# Antibody replacements at the surface of FlbD

The binder, an antibody Fv, covers a patch of loops and neighboring strands, bordered by a helix, on the flagellar protein FlbD from Actinomycetes.

Target sequence: MILVTRLNGPAFALNPDLVERADCTPDTVITLVDGTKYVIAESVPEFIELVRTYRASLISAAQRMEPTPEPVFDDDPDSDSADVTNVVPLHRKER

Starting design: VH: EVQLVESGGGLVQPGGSLKLSCAASGFTFSDYNMNWVRQAPGKGLEWVARILSEDFDSDTYYADSVKDRFTISRDDSKNTAYLQMNNLKTEDTAVYYCARSDHESQSYAAYWGQGTLVTVSS VL: QTVVTQEPSLTVSPGGTVTLTCGSSTGAITESNSVNWVQQKPGQAPRGLIGSTNIRVSGTPARFSGSLLGGKAALTLSGVQPEDEAEYYCLLRDGADLVFGGGTKLTVL

Modelled complex:
Amino acid sequence: MILVTRLNGPAFALNPDLVERADCTPDTVITLVDGTKYVIAESVPEFIELVRTYRASLISAAQRMEPTPEPVFDDDPDSDSADVTNVVPLHRKER
Amino acid sequence: EVQLVESGGGLVQPGGSLKLSCAASGFTFSDYNMNWVRQAPGKGLEWVARILSEDFDSDTYYADSVKDRFTISRDDSKNTAYLQMNNLKTEDTAVYYCARSDHESQSYAAYWGQGTLVTVSS
Amino acid sequence: QTVVTQEPSLTVSPGGTVTLTCGSSTGAITESNSVNWVQQKPGQAPRGLIGSTNIRVSGTPARFSGSLLGGKAALTLSGVQPEDEAEYYCLLRDGADLVFGGGTKLTVL
């Protein structure tokens, strides 16, 4: 969801995945895939940047949620048991 | 060639009404947003209202000074924009221009008519 | 109440360079204000020169250029001609409103 502003009204949340096109008339007109239209205060370049930033932020957030890459055998001297009992690190590296 | 011709101006008393017309030729009228802009004698330009193209549902926007008194409209079958002016005041005295938007330059008011004079006087 | 401010008058010699500015009472002018420039010669209807800050309308001479400069919109005339003597208005979008500046009277001497 991205935040855009109606030309005459308040900001609202728009699902950018439903947007078919944006036109500069020079007023910015957003057309959804179902034909619904909005006249917004943001310029076409500003609207493109909102969508780019939104999608970039999703990728960044997803990367922070990804599991730690392959398990690392940890030779931590504190471990008195066999190293094969080390838990798979979630996303931490210790060495 | 883009041509815009305003008509319907004249002398009216305060509280009266006028309807201005803007006859367009030389382009596909239904594709373009239209504006009314006025100029009081010896003064600068003042935006009055705009109406979007038919493809964008002909949405309308008004300056606060004319809101609720003036109504912009269009008839794409006649290639004509209109400005209905009600409850006219002496401060509404001006030359009224219609102006067409431009897609390539992304202008609100690229092409202008010659204007029509409205005089509001008691 | 947005107020758009322009220099009341400027003078330039033929062949010279002059920059007209356009400022807003609400803050710095940005691309979202969609600044237009309009020329009006004495006794004539206005004509559009520039849209969207810097895009020339068809027929606008190349000596006219638009930009954003220090939180203002600017119209620069390079190699000014005698026929450029006119009044120049900026027009900006502020929300749903279109707001004209007071106009700059350019004198070419």

Every structure and every change in binding described here is predicted, not measured. Residues are numbered sequentially along each chain. Each variant is built on and compared with the current lead, initially the starting design.

## Heavy-chain Q106F, light-chain R93W/A96I

Problem: Heavy-chain Q106 rests against target C24. In CDR-L3, R93 contacts target L7 and A41, and A96 contacts target L7 and N8. Would these replacements hurt the predicted grip?

Solution: Yes, severely. No reliable bound arrangement emerges, and the blame cannot be assigned to any one replacement.

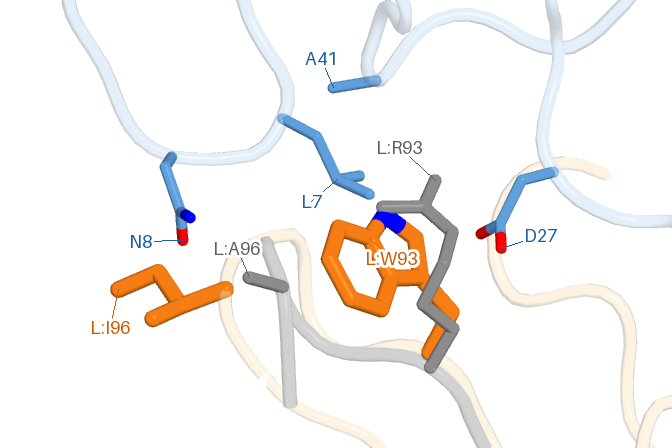
Light-chain R93W/A96I, overlaid on the earlier design's pose, with old side chains gray, new ones orange, and target L7, N8, D27 and A41 blue. Here and below, any dashes link polar atoms that lie close in one sampled model; the text follows the consensus of the predictions, so the two can differ.

## Heavy-chain S107W

Problem: S107, in CDR-H3, grazes target P26. Is the binder improved by S107W?

Solution: It appears not; predicted binding falls sharply, and the antibody cannot be placed with confidence. There may be no room for tryptophan's bulky rings.

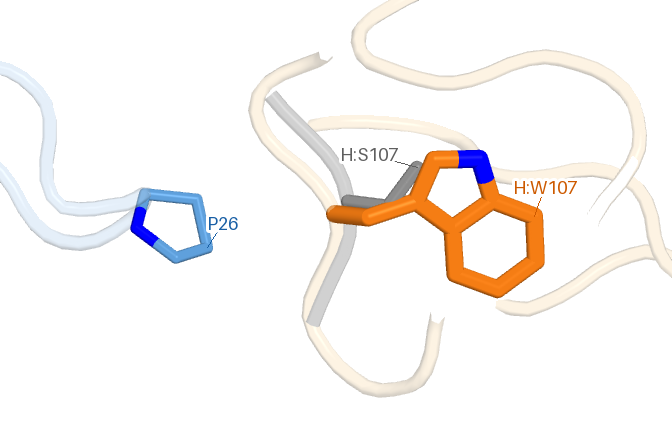
Heavy-chain S107W beside target P26.

## Heavy-chain R50Y

Problem: R50, in CDR-H2, forms a salt bridge with target D27. True or false: R50Y strengthens predicted binding.

Solution: False; modelled binding weakens. Tyrosine contacts and hydrogen-bonds to target D27, but a neutral side chain probably cannot make up for the charge pair. Heavy-chain Y108 also loses its hydrogen bond to that aspartate.

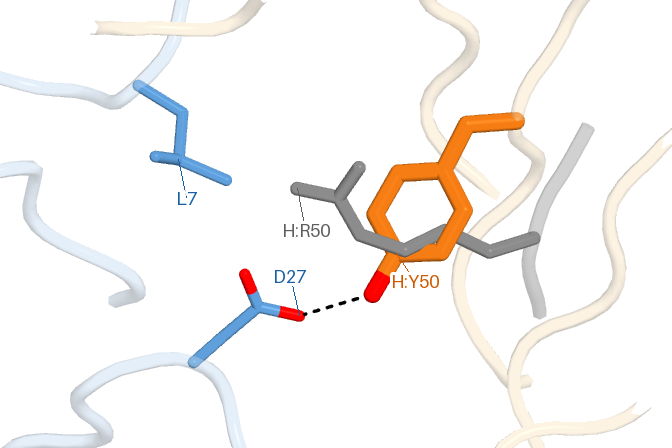
Heavy-chain R50Y with target L7 and D27.

## Heavy-chain N33I/S107W, light-chain R93W

Problem: N33, in CDR-H1, hydrogen-bonds to target T25. Heavy-chain S107 skims target P26, and light-chain R93 contacts target L7 and A41. Does this variant retain less predicted affinity than the current lead?

Solution: Yes, far less, with no dependable model of the complex. S107W does similar damage alone and could suffice to explain it.

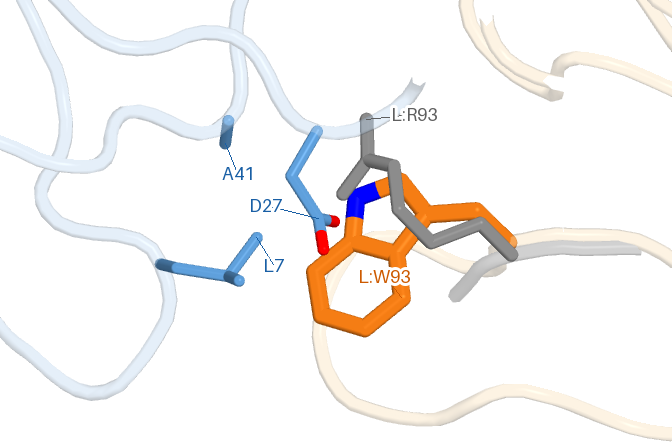
Light-chain R93W, overlaid on the earlier design's pose, with target L7, D27 and A41.

## Light-chain G95R

Problem: G95, in CDR-L3, only brushes target L7. Would G95R hurt the predicted grip?

Solution: No, it should improve it, and this variant becomes the current lead. Arginine hydrogen-bonds to the backbone of target G9, so its longer reach may explain the gain.

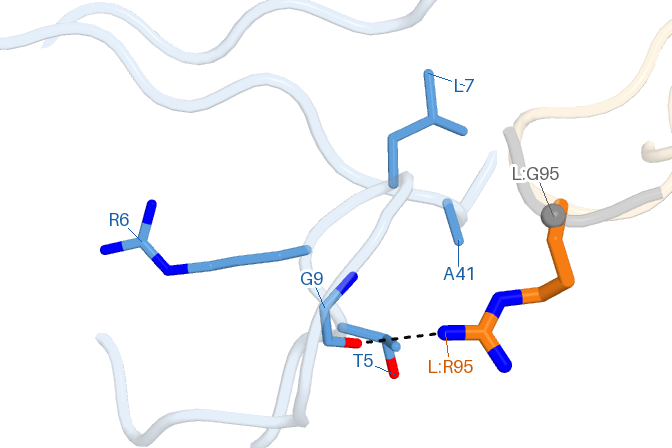
Light-chain G95R with target R6, L7 and G9.

## Heavy-chain F56L

Problem: F56, in CDR-H2, lies against target D23, T25, V29 and K37. Is the binder improved by F56L?

Solution: It appears so; predicted binding improves, and F56L joins G95R in the current lead. Leucine settles on target V29, K37 and V39, whose aliphatic surface may suit it better than an aromatic ring. Heavy-chain D55 and H103 gain contacts, while heavy-chain N33, L52 and Y61 lose some.

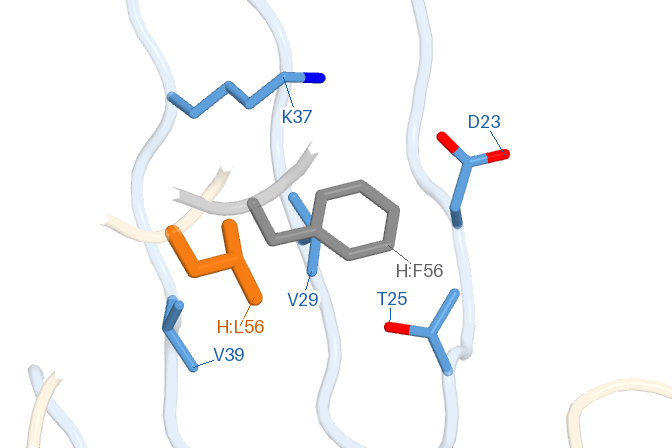
Heavy-chain F56L with target D23, T25, V29, K37 and V39.

## Heavy-chain Q106G/S107K, light-chain A96G

Problem: Heavy-chain Q106 contacts target C24, and its neighbor S107 grazes target P26. Light-chain A96 leans on target L7 and hydrogen-bonds through its backbone to target L7 and N8. True or false: these replacements strengthen predicted binding.

Solution: False; computed binding weakens. Both glycines give up packing, though the backbone hydrogen bonds survive, and lysine adds no firm contact. Lost packing or looser loops could be responsible.

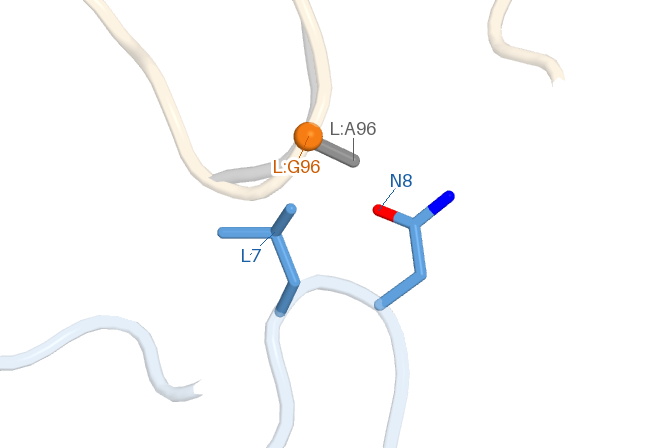
Light-chain A96G with target L7 and N8.

## Heavy-chain L56W/Y108T, light-chain S32Y

Problem: Heavy-chain L56 covers target V29, K37 and V39. Y108, in CDR-H3, contacts target P26 and D27, and S32, in CDR-L1, hydrogen-bonds to target E46. Does this variant retain less predicted affinity?

Solution: Yes, much less. Both new aromatic residues find broad contact, but threonine scarcely reaches target P26 and loses the hydrogen bond to target D27. That loss is a plausible cause, though this variant does not isolate it.

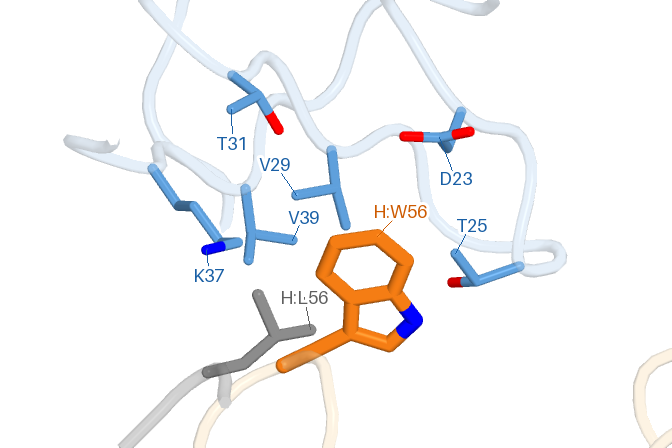
Heavy-chain L56W with target D23, T25, V29, K37 and V39.

## Heavy-chain L52W

Problem: L52, in CDR-H2, lightly touches target D27 and V39. Would L52W hurt the predicted grip?

Solution: Yes, binding should weaken. Tryptophan meets target L7 and V39 and hydrogen-bonds to target D27, but the heavy-chain framework residue Y61 loses its hold on target L7. The larger side chain may crowd out a useful neighbor.

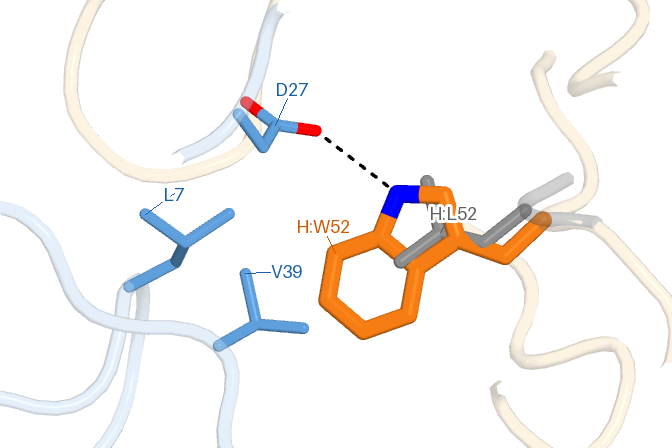
Heavy-chain L52W with target L7, D27 and V39.

## Heavy-chain D55Y

Problem: D55, in CDR-H2, sits against target K37. Is the binder improved by D55Y?

Solution: It appears not; predicted binding worsens. Tyrosine hardly contacts the lysine, and removing a negative charge beside it probably costs some attraction.

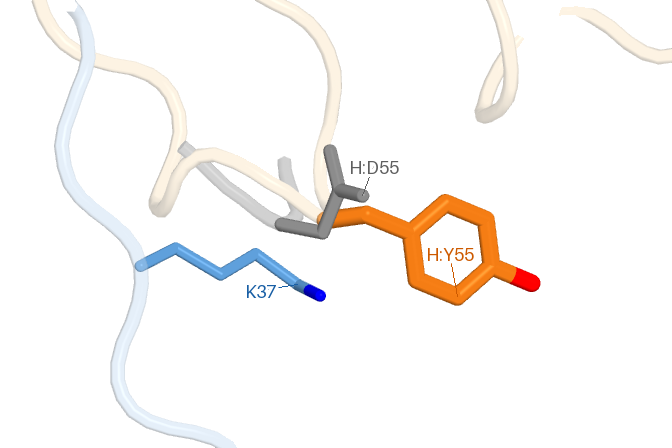
Heavy-chain D55Y beside target K37.

## Heavy-chain Y108N, light-chain S32H/R95L

Problem: Heavy-chain Y108 engages target P26 and D27. Light-chain S32 hydrogen-bonds to target E46, while light-chain R95 now only brushes target L7 and N8. True or false: these replacements strengthen predicted binding.

Solution: False; modelled binding gets weaker. Histidine hydrogen-bonds to target S43 and meets target P45 and E46, but leucine makes only glancing contacts. Asparagine keeps target P26 and lets go of target D27, which may contribute to the decline.

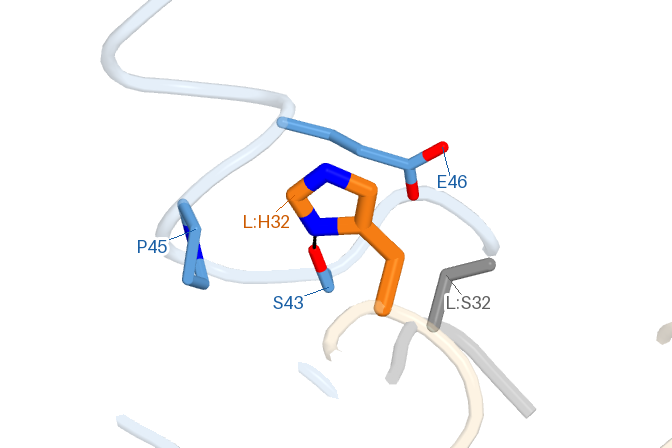
Light-chain S32H with target S43, P45 and E46.

## Heavy-chain Y108I

Problem: Heavy-chain Y108 lies across target P26 and D27, hydrogen-bonding to the latter. Does the Y108I variant retain less predicted affinity?

Solution: Yes, far less. Isoleucine still contacts the proline but has no hydroxyl to offer the aspartate. Hydrophobic contact alone seems insufficient where tyrosine supplies both a ring and a hydrogen bond.

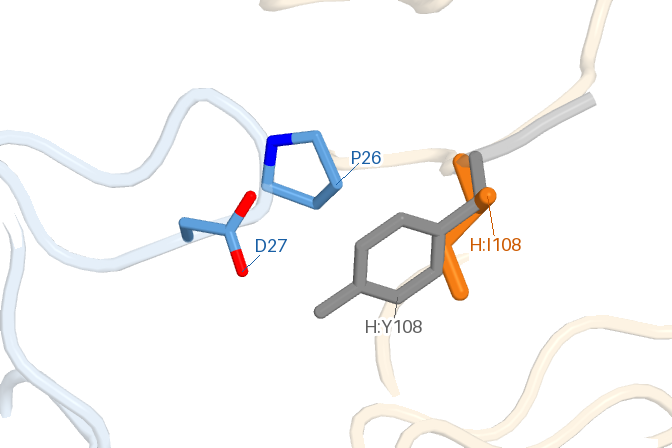
Heavy-chain Y108I with target P26 and D27.

## Light-chain A96G

Problem: Light-chain A96 leans on target L7, and its backbone hydrogen-bonds to target L7 and N8. Would A96G alone hurt the predicted grip?

Solution: No, binding should hold steady, and the current lead stays. Glycine keeps the backbone bonds, so the methyl group looks dispensable. This points to heavy-chain Q106G/S107K as the likelier source of the earlier combined loss.

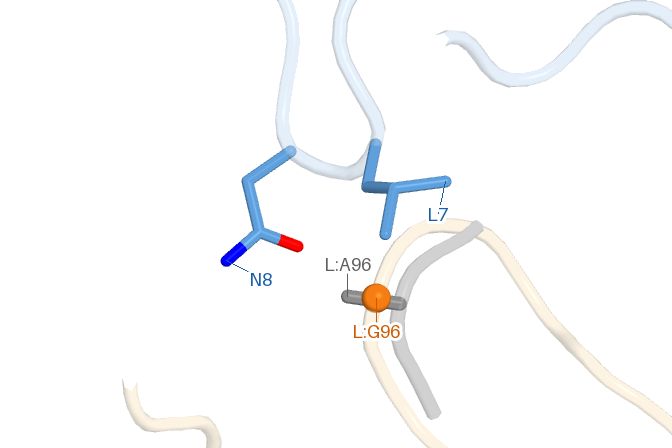
Light-chain A96G beside target L7 and N8.

## Light-chain S32I

Problem: Light-chain S32 hydrogen-bonds to E46 in the target's helix. Is the binder improved by S32I?

Solution: It appears not; predicted binding is about the same, and serine stays. Isoleucine rests against the glutamate, perhaps trading the hydrogen bond for packing of similar value.

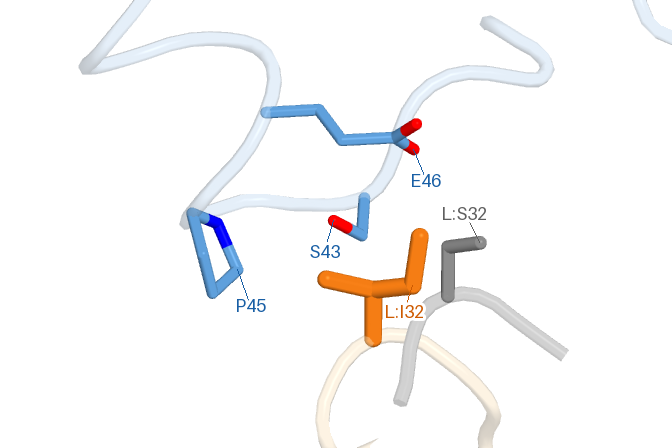
Light-chain S32I with target S43, P45 and E46.

## Light-chain R93V

Problem: Light-chain R93 now forms a salt bridge with target D27, besides contacting target A41 and hydrogen-bonding to its backbone. True or false: R93V strengthens predicted binding.

Solution: False; computed binding is essentially unchanged, and arginine stays. Valine makes no lasting target contact. New contacts from heavy-chain L52 and Y61 and light-chain R95 may compensate, but the contacts do not clearly explain this tolerance.

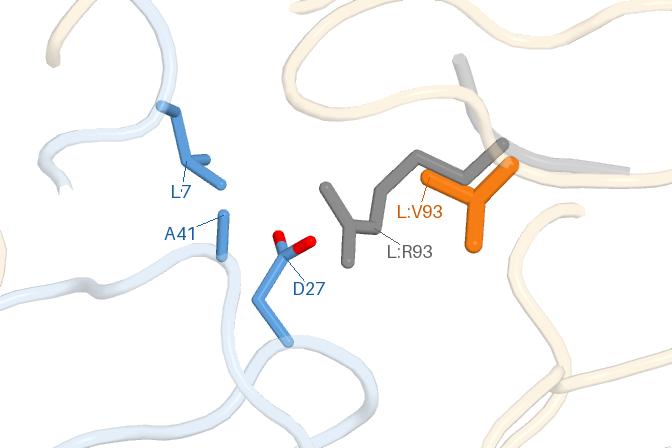
Light-chain R93V with target L7, D27 and A41.

## Heavy-chain N33G/L52G, light-chain S32I

Problem: Heavy-chain N33 hydrogen-bonds to the backbone of target T25, heavy-chain L52 skims target D27 and V39, and light-chain S32 hydrogen-bonds to target E46. Does this variant retain less predicted affinity?

Solution: Yes, it is expected to retain less. Isoleucine meets target E46, but neither glycine holds a contact. Since S32I alone is neutral, one or both glycines are probably responsible.

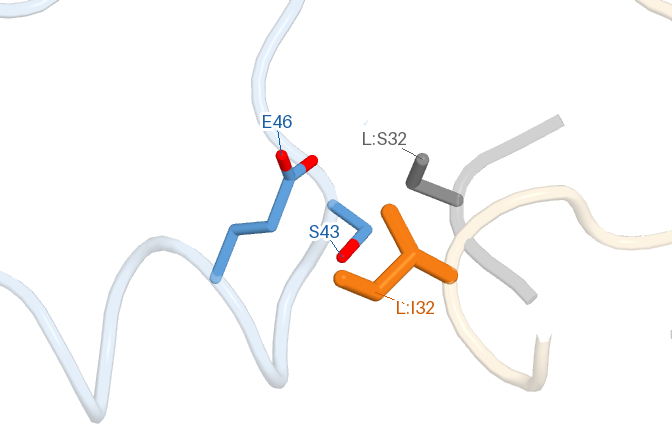
Light-chain S32I with target S43 and E46.

## Heavy-chain R50S

Problem: Heavy-chain R50 pairs its charge with target D27. Would R50S hurt the predicted grip?

Solution: Yes, binding should weaken. Serine falls short of the target, and heavy-chain N33 and H103 lose contacts with target T25. With tyrosine also faring worse here, the salt bridge seems to matter.

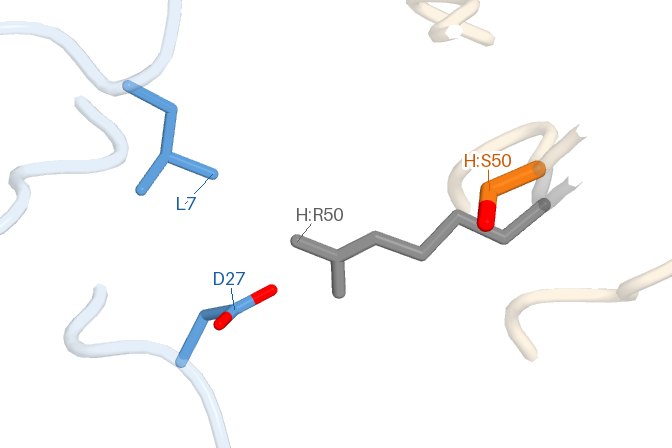
Heavy-chain R50S with target L7 and D27.

## Heavy-chain S101D/S107A, light-chain S32N

Problem: In CDR-H3, S101 grazes target T25 and P26, and S107 brushes that same proline. Light-chain S32 hydrogen-bonds to target E46. Is the binder improved by these replacements?

Solution: It appears so; predicted binding improves, and all three enter the current lead. Aspartate presses against target P26, despite the like charge of target D27 nearby, while alanine's contact remains faint. The new asparagine hydrogen-bonds to target S43 and contacts target E46, and heavy-chain N33 gains a hydrogen bond to target D27. These additions may outweigh any repulsion, but no single replacement can be credited.

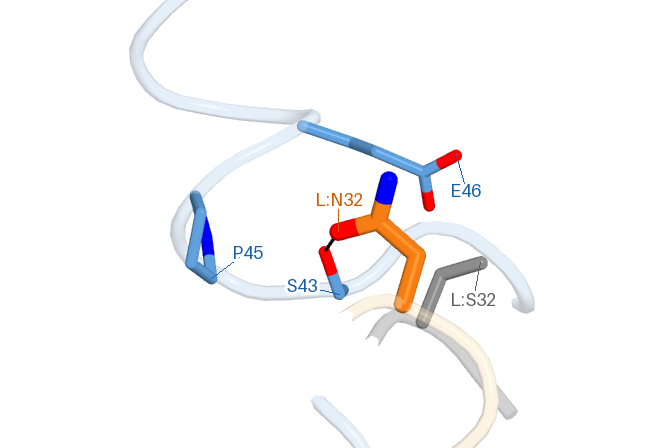
Light-chain S32N with target S43, P45 and E46.

## What FlbD wants from a binder

The best design carries heavy-chain F56L/S101D/S107A and light-chain S32N/G95R. Its interface is confidently modelled, and it is predicted to bind far better than the start.

Final design: VH: EVQLVESGGGLVQPGGSLKLSCAASGFTFSDYNMNWVRQAPGKGLEWVARILSEDLDSDTYYADSVKDRFTISRDDSKNTAYLQMNNLKTEDTAVYYCARDDHESQAYAAYWGQGTLVTVSS VL: QTVVTQEPSLTVSPGGTVTLTCGSSTGAITENNSVNWVQQKPGQAPRGLIGSTNIRVSGTPARFSGSLLGGKAALTLSGVQPEDEAEYYCLLRDRADLVFGGGTKLTVL

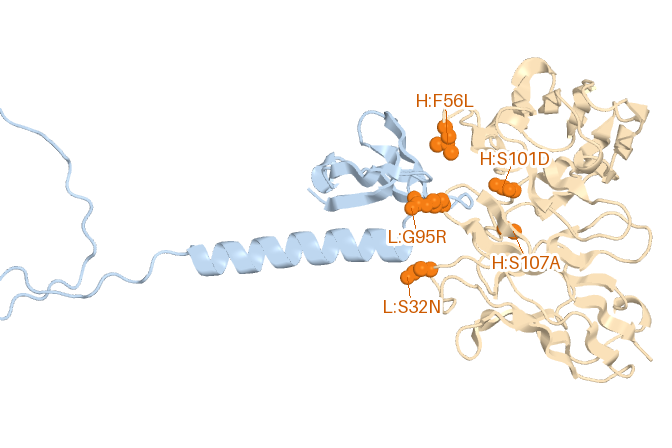
The whole final complex, with the target pale blue, the binder pale orange and side chains that differ from the start as orange spheres.

The predictions favor a binder anchored on the target's T25–D27 loop, with arginine at heavy-chain 50 for the salt bridge and tyrosine at heavy-chain 108 for packing and hydrogen bonding. Heavy-chain N33 and Q106 probably help, though neither is varied alone. Over the target's strands, leucine is preferred to phenylalanine at heavy-chain 56, and aspartate to tyrosine at heavy-chain 55, beside target K37.

Arginine is favored over glycine at light-chain 95, although its hydrogen bond to target G9 does not persist. Heavy-chain D101 and A107 and light-chain N32 are favored as a set. Light-chain positions 32, 93 and 96 tolerate isoleucine, valine and glycine, respectively, so a visible contact is not always a necessary one.

The predictions argue against tryptophan at heavy-chain 52 or 107, and against giving up the bonds that heavy-chain R50 and Y108 make to target D27.